The target is a DUF4268 domain-containing protein.

Target sequence: MDIDFDEAVATWLVADGQTLIAPQYPLRIGEDPAAKGPVKWPDILAVRPRDKHIFLCEVTWDKNWKKFGDKIADYREHLDNTRANLNHWLGIGDKEWEISVWYFVPEHPHVAKIRSMRPDDELGLCVTALETITPWNYTWGFRG

Starting minibinder: DIEAEARRVFERLVAFQLEQYREARADPSGSSREVRRKRYYLRILLESIERGFFDDFLALIRQ

All structures here are computed, so read every effect on binding as a prediction rather than a measurement.

The first variant combines F53I and L60V, and it is predicted to underperform the starting sequence, which remains the working design. Binder Phe53 rests against target Gly17, while Ile53 spreads along Gly17 to Leu20 and adds a backbone hydrogen bond. Val60 only grazes target Arg50. Meanwhile, binder Ile2 and Glu5 lose contact with target Lys52 and Ile92, which may outweigh the local gain.

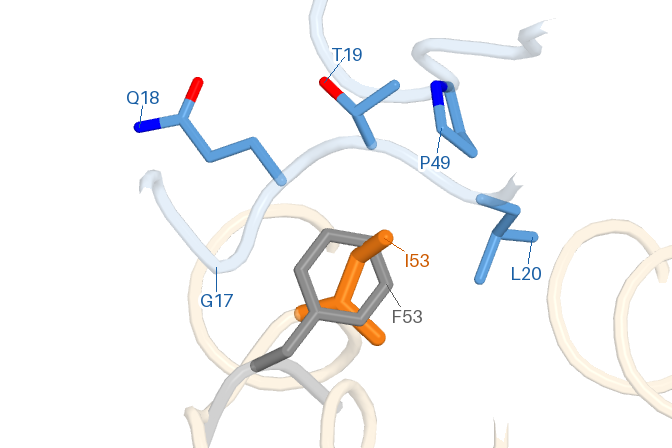
F53I beside target Gly17 to Leu20 and Pro49, with the old side chain in gray, the new one in orange and the target's residues in blue. These views use one predicted model apiece and draw its polar contacts as dashes; the text counts only contacts that most of the models share.

Grafting L13T and Y41W onto the working design greatly loosens its predicted grip. Binder Leu13 normally lies against target Leu20 and Tyr25, and binder Tyr41 against target Glu7, Ala10 and Pro23. The variant cannot be placed reliably, so there are no new contacts to read. Threonine may be too small and polar, tryptophan too bulky, or both.

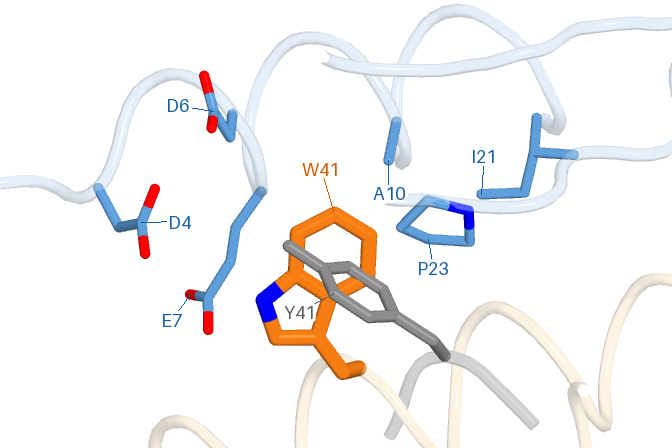
Y41W with target Glu7, Ala10, Pro23 and their neighbors.

With E5N and F10Y, the binder is expected to bind less tightly. Binder Glu5 leans on target Ile92 and hydrogen-bonds to the backbone of Gly93 and Asp94, whereas the shorter Asn5 just brushes Gly91. Binder Arg8 also lets go of that glycine. Tyr10 meets target Leu20 as Phe10 does, so lost reach at position 5 is the likelier cause.

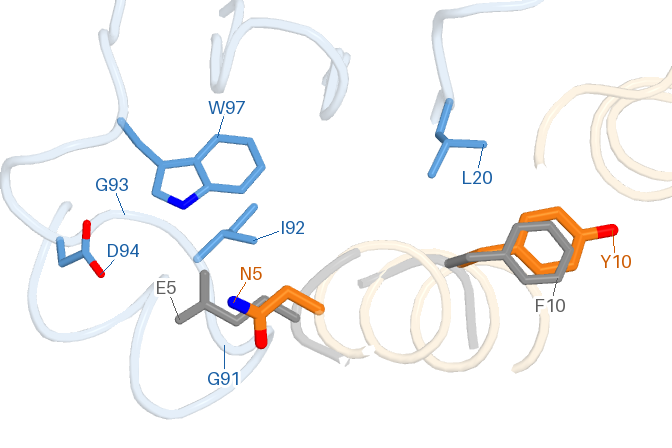
E5N and F10Y near target Leu20, Gly91 to Asp94, and Trp97.

Once R12L and F16D are made, the modelled interaction is undermined. Binder Leu12 still touches target Leu90 but cannot make arginine's hydrogen bonds to the backbone of His88 and Trp89. Binder Phe16 covers target Ala22, Gln24, Tyr25 and Pro26, of which Asp16 retains only Tyr25. A small carboxylate is probably a poor replacement for a ring on that surface, though either substitution could contribute.

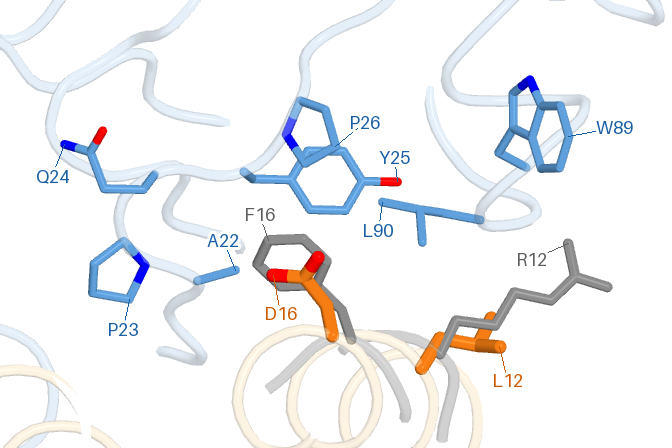
F16D and R12L with target Ala22 to Pro26, Trp89 and Leu90.

With A6D and Y41L in place, the binder appears to fall far behind the working design, and modelling finds no dependable arrangement for the complex. In the working design, Ala6 sits against target Pro49, where aspartate would press a charge onto a nonpolar ring. Leu41 removes the flat aromatic face that covers target Ala10 and Pro23. Either could explain the loss.

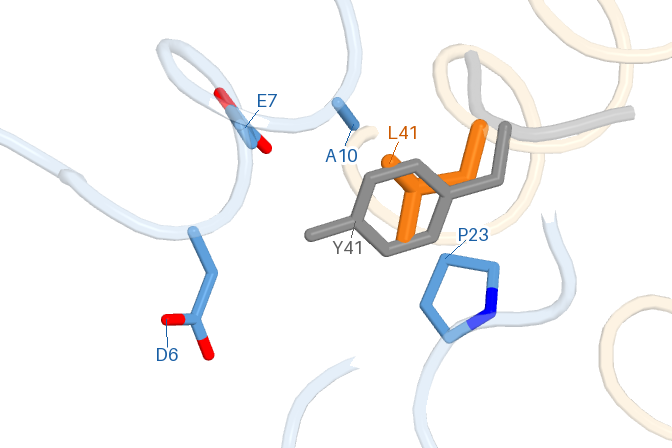
Y41L with target Asp6, Glu7, Ala10 and Pro23.

Assessed together, I2L and R12E are predicted to outperform the working design, and both are carried forward. Binder Leu2 keeps the contact with target Lys52. Glu12 trades arginine's backbone hydrogen bonds for a hydrogen bond and packing with target Tyr25, while staying on Leu90. Elsewhere, binder Glu5 gains a salt bridge to target Lys52 and a contact with Trp97, so the benefit may come from how the first helix settles as a whole.

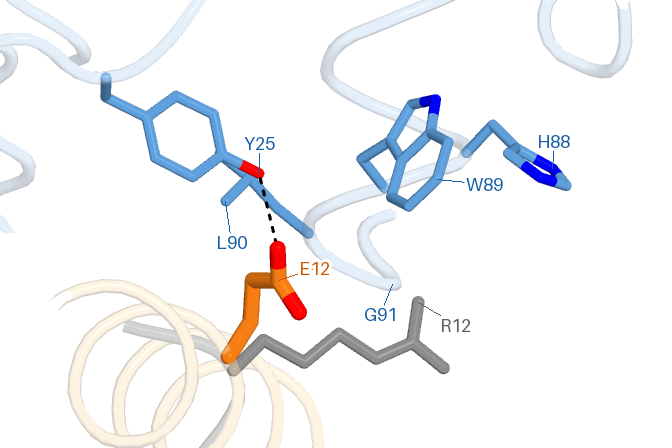
R12E with target Tyr25 and His88 to Gly91.

Adding E12V and F53H leaves the computed grip about unchanged, so the working design stands. Binder Val12 gives up target Tyr25 but keeps Leu90. His53 holds target Gly17 without phenylalanine's reach to Gln18 and Leu20, and binder Phe54 takes up the Leu20 contact, perhaps compensating. The hydrogen bond to Tyr25 looks dispensable.

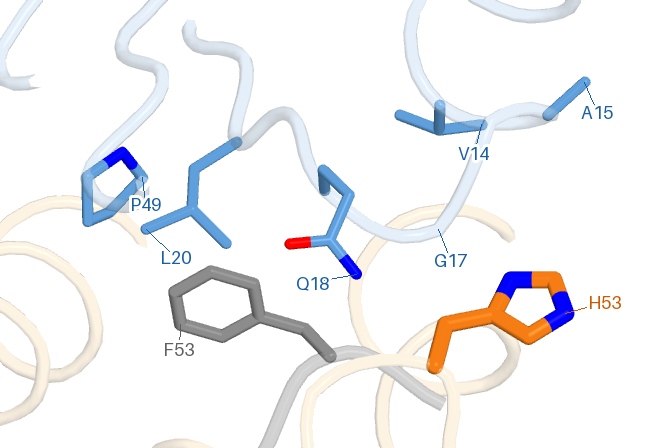
F53H near target Gly17, Gln18, Leu20 and Pro49.

With I44R and F53I, weaker binding is expected. Binder Ile44 fits against Ala10 and Val14 on a target helix, but Arg44 hardly reaches Val14, and a charged group seems ill suited to that nonpolar patch. Binder Ile53 also loses target Gln18 and Leu20, keeping only Gly17, so both substitutions remove packing.

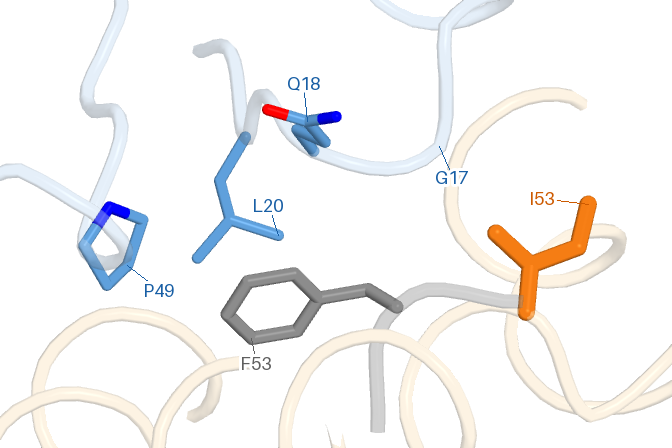
F53I with target Gly17, Gln18, Leu20 and Pro49.

Once E5Q and L13F are made, the predicted interaction is strengthened, and this variant becomes the working design. Binder Phe13 keeps leucine's contacts with target Leu20, Ile21, Ala22 and Tyr25 and extends to the target's Leu45 and Val47, apparently filling this hydrophobic site more completely. Gln5 stays on target Ile92 and Trp97 and hydrogen-bonds to the Gly91 backbone. It gives up the salt bridge to target Lys52 but also removes a like charge near target Glu96. Either substitution may help.

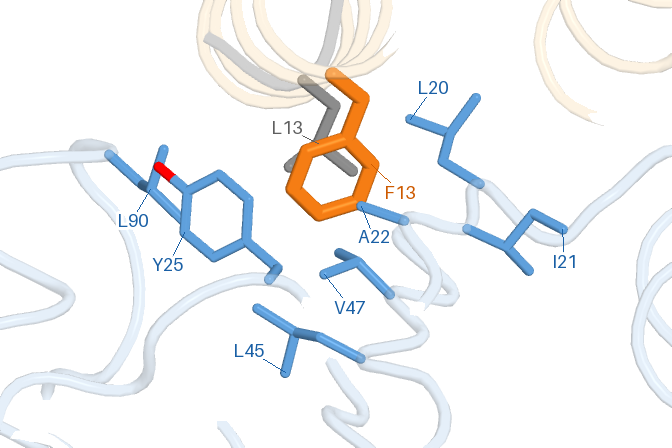
L13F among target Leu20, Ile21, Ala22, Tyr25, Leu45, Val47 and Leu90.

With Q17H and G52Y in place, the modelled binder underperforms the working design. Binder His17 sits closer to target Ala22 and Pro23 than Gln17 does and hydrogen-bonds to the Pro23 backbone. Tyr52 reaches target Gln18 and Pro49, where glycine makes no lasting contact. These gains don't explain the result, but losses elsewhere might: binder Phe10 leaves target Leu20, Phe57 leaves Pro49, and binder Arg37 loses its salt bridge to target Asp6.

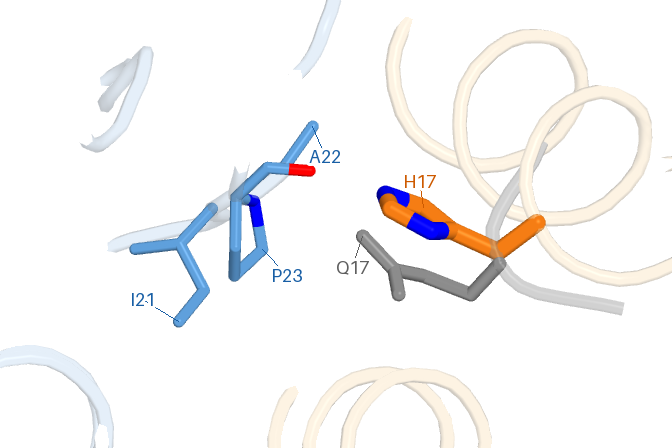
Q17H beside target Ile21, Ala22 and Pro23.

A variant with E12R and G30A is predicted to perform like the working design and is not kept. Binder Arg12 touches target Leu90 but not Tyr25, and position 30 stays off the interface as either glycine or alanine. Since arginine returns at no clear cost, be wary of crediting the earlier gain to Glu12 alone.

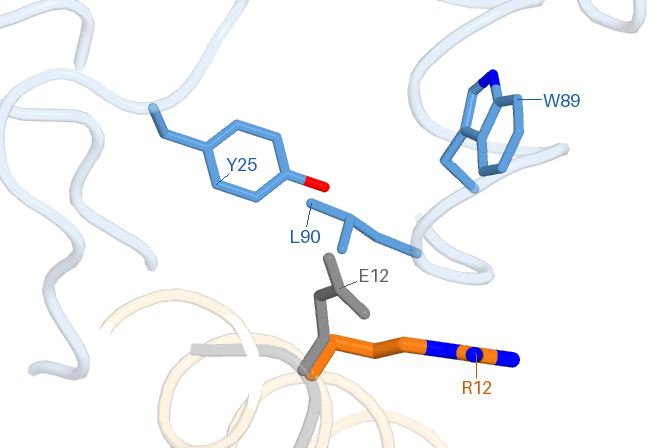
E12R with target Tyr25, Trp89 and Leu90.

Grafting on Y40W and G52Y leaves the predicted grip much the same, and neither is carried forward. Binder Trp40 keeps target Glu7 and adds Ala10 but lacks tyrosine's hydrogen bond to Thr11, while neighboring Tyr41 slips off Glu7 and Ala10. Tyr52 meets target Gln18, Leu20 and Pro49, and binder Phe57 again leaves Pro49. The larger side chains seem mostly to take over their neighbors' contacts.

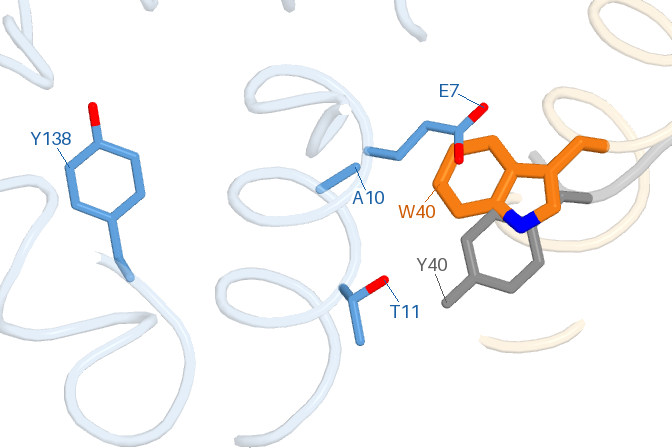
Y40W with target Glu7, Ala10, Thr11 and Tyr138.

With F13I and I44F, the binder is expected to bind far less tightly. Binder Ile13 keeps target Leu20, Ala22 and Val47 but loses the target's Ile21, Tyr25 and Leu45, which suggests that shape matters here as well as hydrophobicity. Phe44 stays on target Val14 and swaps Ala10 for Thr11. Its extra bulk may share the blame.

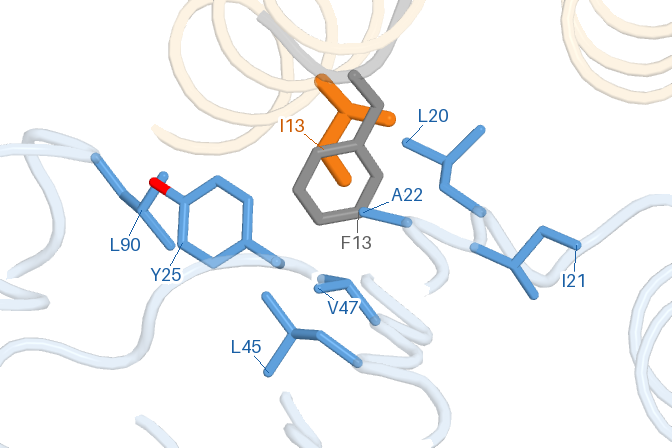
F13I among target Leu20 to Ala22, Tyr25, Leu45 and Val47.

Once R51F and L60F are made, the computed interaction is essentially preserved, and the working design stays as it is. Binder position 51 makes no lasting target contact with either side chain here. Phe60 settles against target Gln18 and Arg50, which Leu60 only skims, but a ring on these polar residues seems to add little.

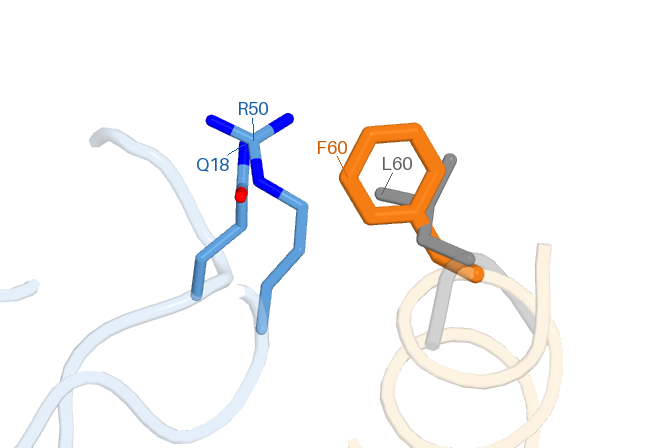
L60F beside target Gln18 and Arg50.

With V9S and F57Y in place, the binder is predicted to trail the working design badly, and its position on the target becomes uncertain. Binder Val9 normally nestles among target Leu20, Val47 and Ile92, where serine would put a hydroxyl in hydrophobic surroundings. That seems more disruptive than adding a hydroxyl to binder Phe57 beside target Pro49, but the pair cannot be separated.

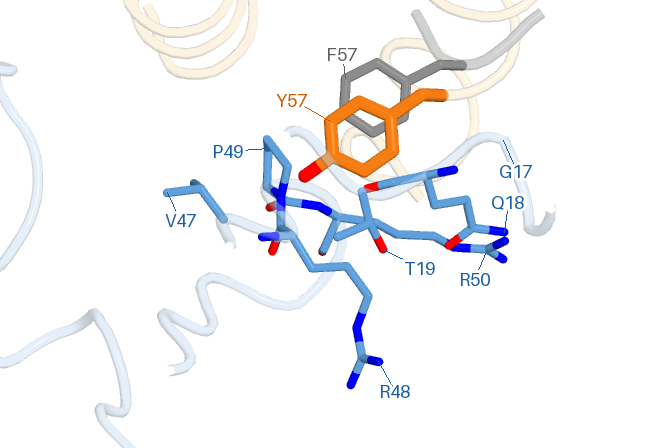
F57Y, with the variant laid onto the earlier design's pose, near target Gly17 to Thr19 and Val47 to Arg50.

Assessed as a pair, F13H and Y40H fall far short of the working design in predicted binding. Binder His13 keeps target Ala22 and Tyr25 and hydrogen-bonds to the Pro23 backbone, but abandons the target's Leu20, Ile21, Leu45 and Val47. The whole binder shifts, and its Leu2 loses its previous partners. His40 retains tyrosine's contacts with target Glu7 and Thr11, so the polar ring at position 13 is the stronger suspect.

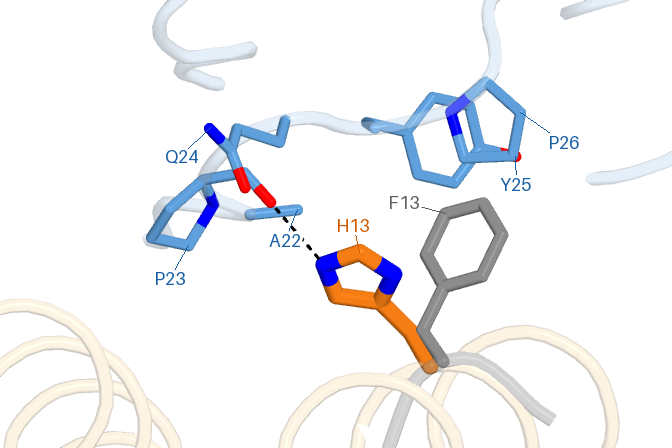
F13H, with the old binder laid onto the new pose, beside target Ala22 to Pro26.

Introducing Q5F and L45F loosens the modelled grip. Binder Phe5 still lies against target Ile92 and Trp97 but cannot make glutamine's hydrogen bond to the Gly91 backbone, and binder Leu2 loses Trp97. The binder's Phe45 meets target Leu20, whereas its Leu45 only brushes Ile21. The losses cluster around position 5, which makes it the more plausible cause.

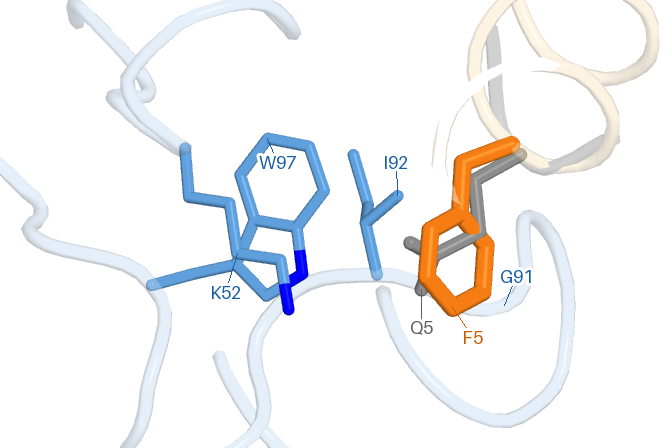
Q5F with target Lys52, Gly91, Ile92 and Trp97.

With S48L and F57S, the binder is expected to bind more tightly, and both substitutions are kept. Binder Leu48 reaches target Gly17, where Ser48 has no stable contact, while Ser57 gives up target Pro49. The binder's Leu45 now rests on target Leu20, and its Arg51 hydrogen-bonds to the backbone of target Val14 and Ala15. The second helix seems to seat better, whether through the added leucine, the removed ring or both.

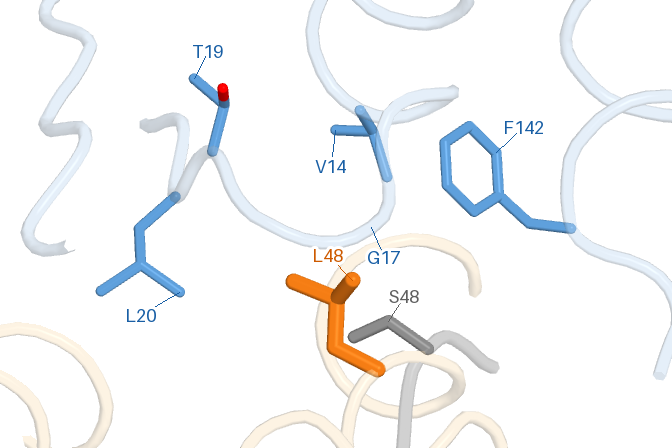
S48L near target Val14, Gly17, Thr19, Leu20 and Phe142.

That variant is the best design overall. It carries I2L, E5Q, R12E, L13F, S48L and F57S, and it is predicted to bind far better than the start, with a confidently modelled interface.

Final sequence: DLEAQARRVFEEFVAFQLEQYREARADPSGSSREVRRKRYYLRILLELIERGFFDDSLALIRQ

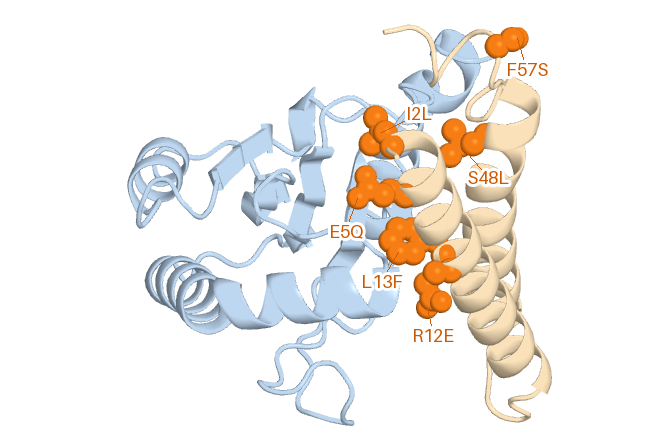
The whole final complex, with the target in pale blue, the binder in pale orange and the side chains that differ from the start as orange spheres.

The substitutions all come in pairs, so preferences at single positions are inferences. On the binder's first helix, the predictions favor a hydrophobic core: Phe13 reaching across target Leu20, Tyr25, Leu45 and Val47, Val9 against target Leu20, Val47 and Ile92, and an aromatic Phe16 over target Gln24 to Pro26. Around it they favor leucine at binder position 2, a small alanine at 6, and a long polar side chain such as glutamine at 5 that can hydrogen-bond to the target's backbone. Position 12 is tolerant, with glutamate, valine and arginine faring similarly.

On the second helix, the predictions favor Tyr41 over target Ala10 and Pro23, with aliphatic Ile44, Leu45 and Leu48 along target Val14, Leu20 and Gly17. Arginines supply polar contacts at either end, binder Arg37 with target Asp4 and Asp6, and binder Arg51 with the backbone of target Val14 and Ala15.

The binder substitutions to avoid are those seen only in variants with weaker predicted binding, chiefly polar or charged residues at 6, 9, 13, 16 and 44, isoleucine at 13 or 53, asparagine or phenylalanine at 5, and leucine or tryptophan at 41. Larger aromatics at 40, 52 and 60 bring no predicted gain, so judge any new contact together with what its neighbors give up.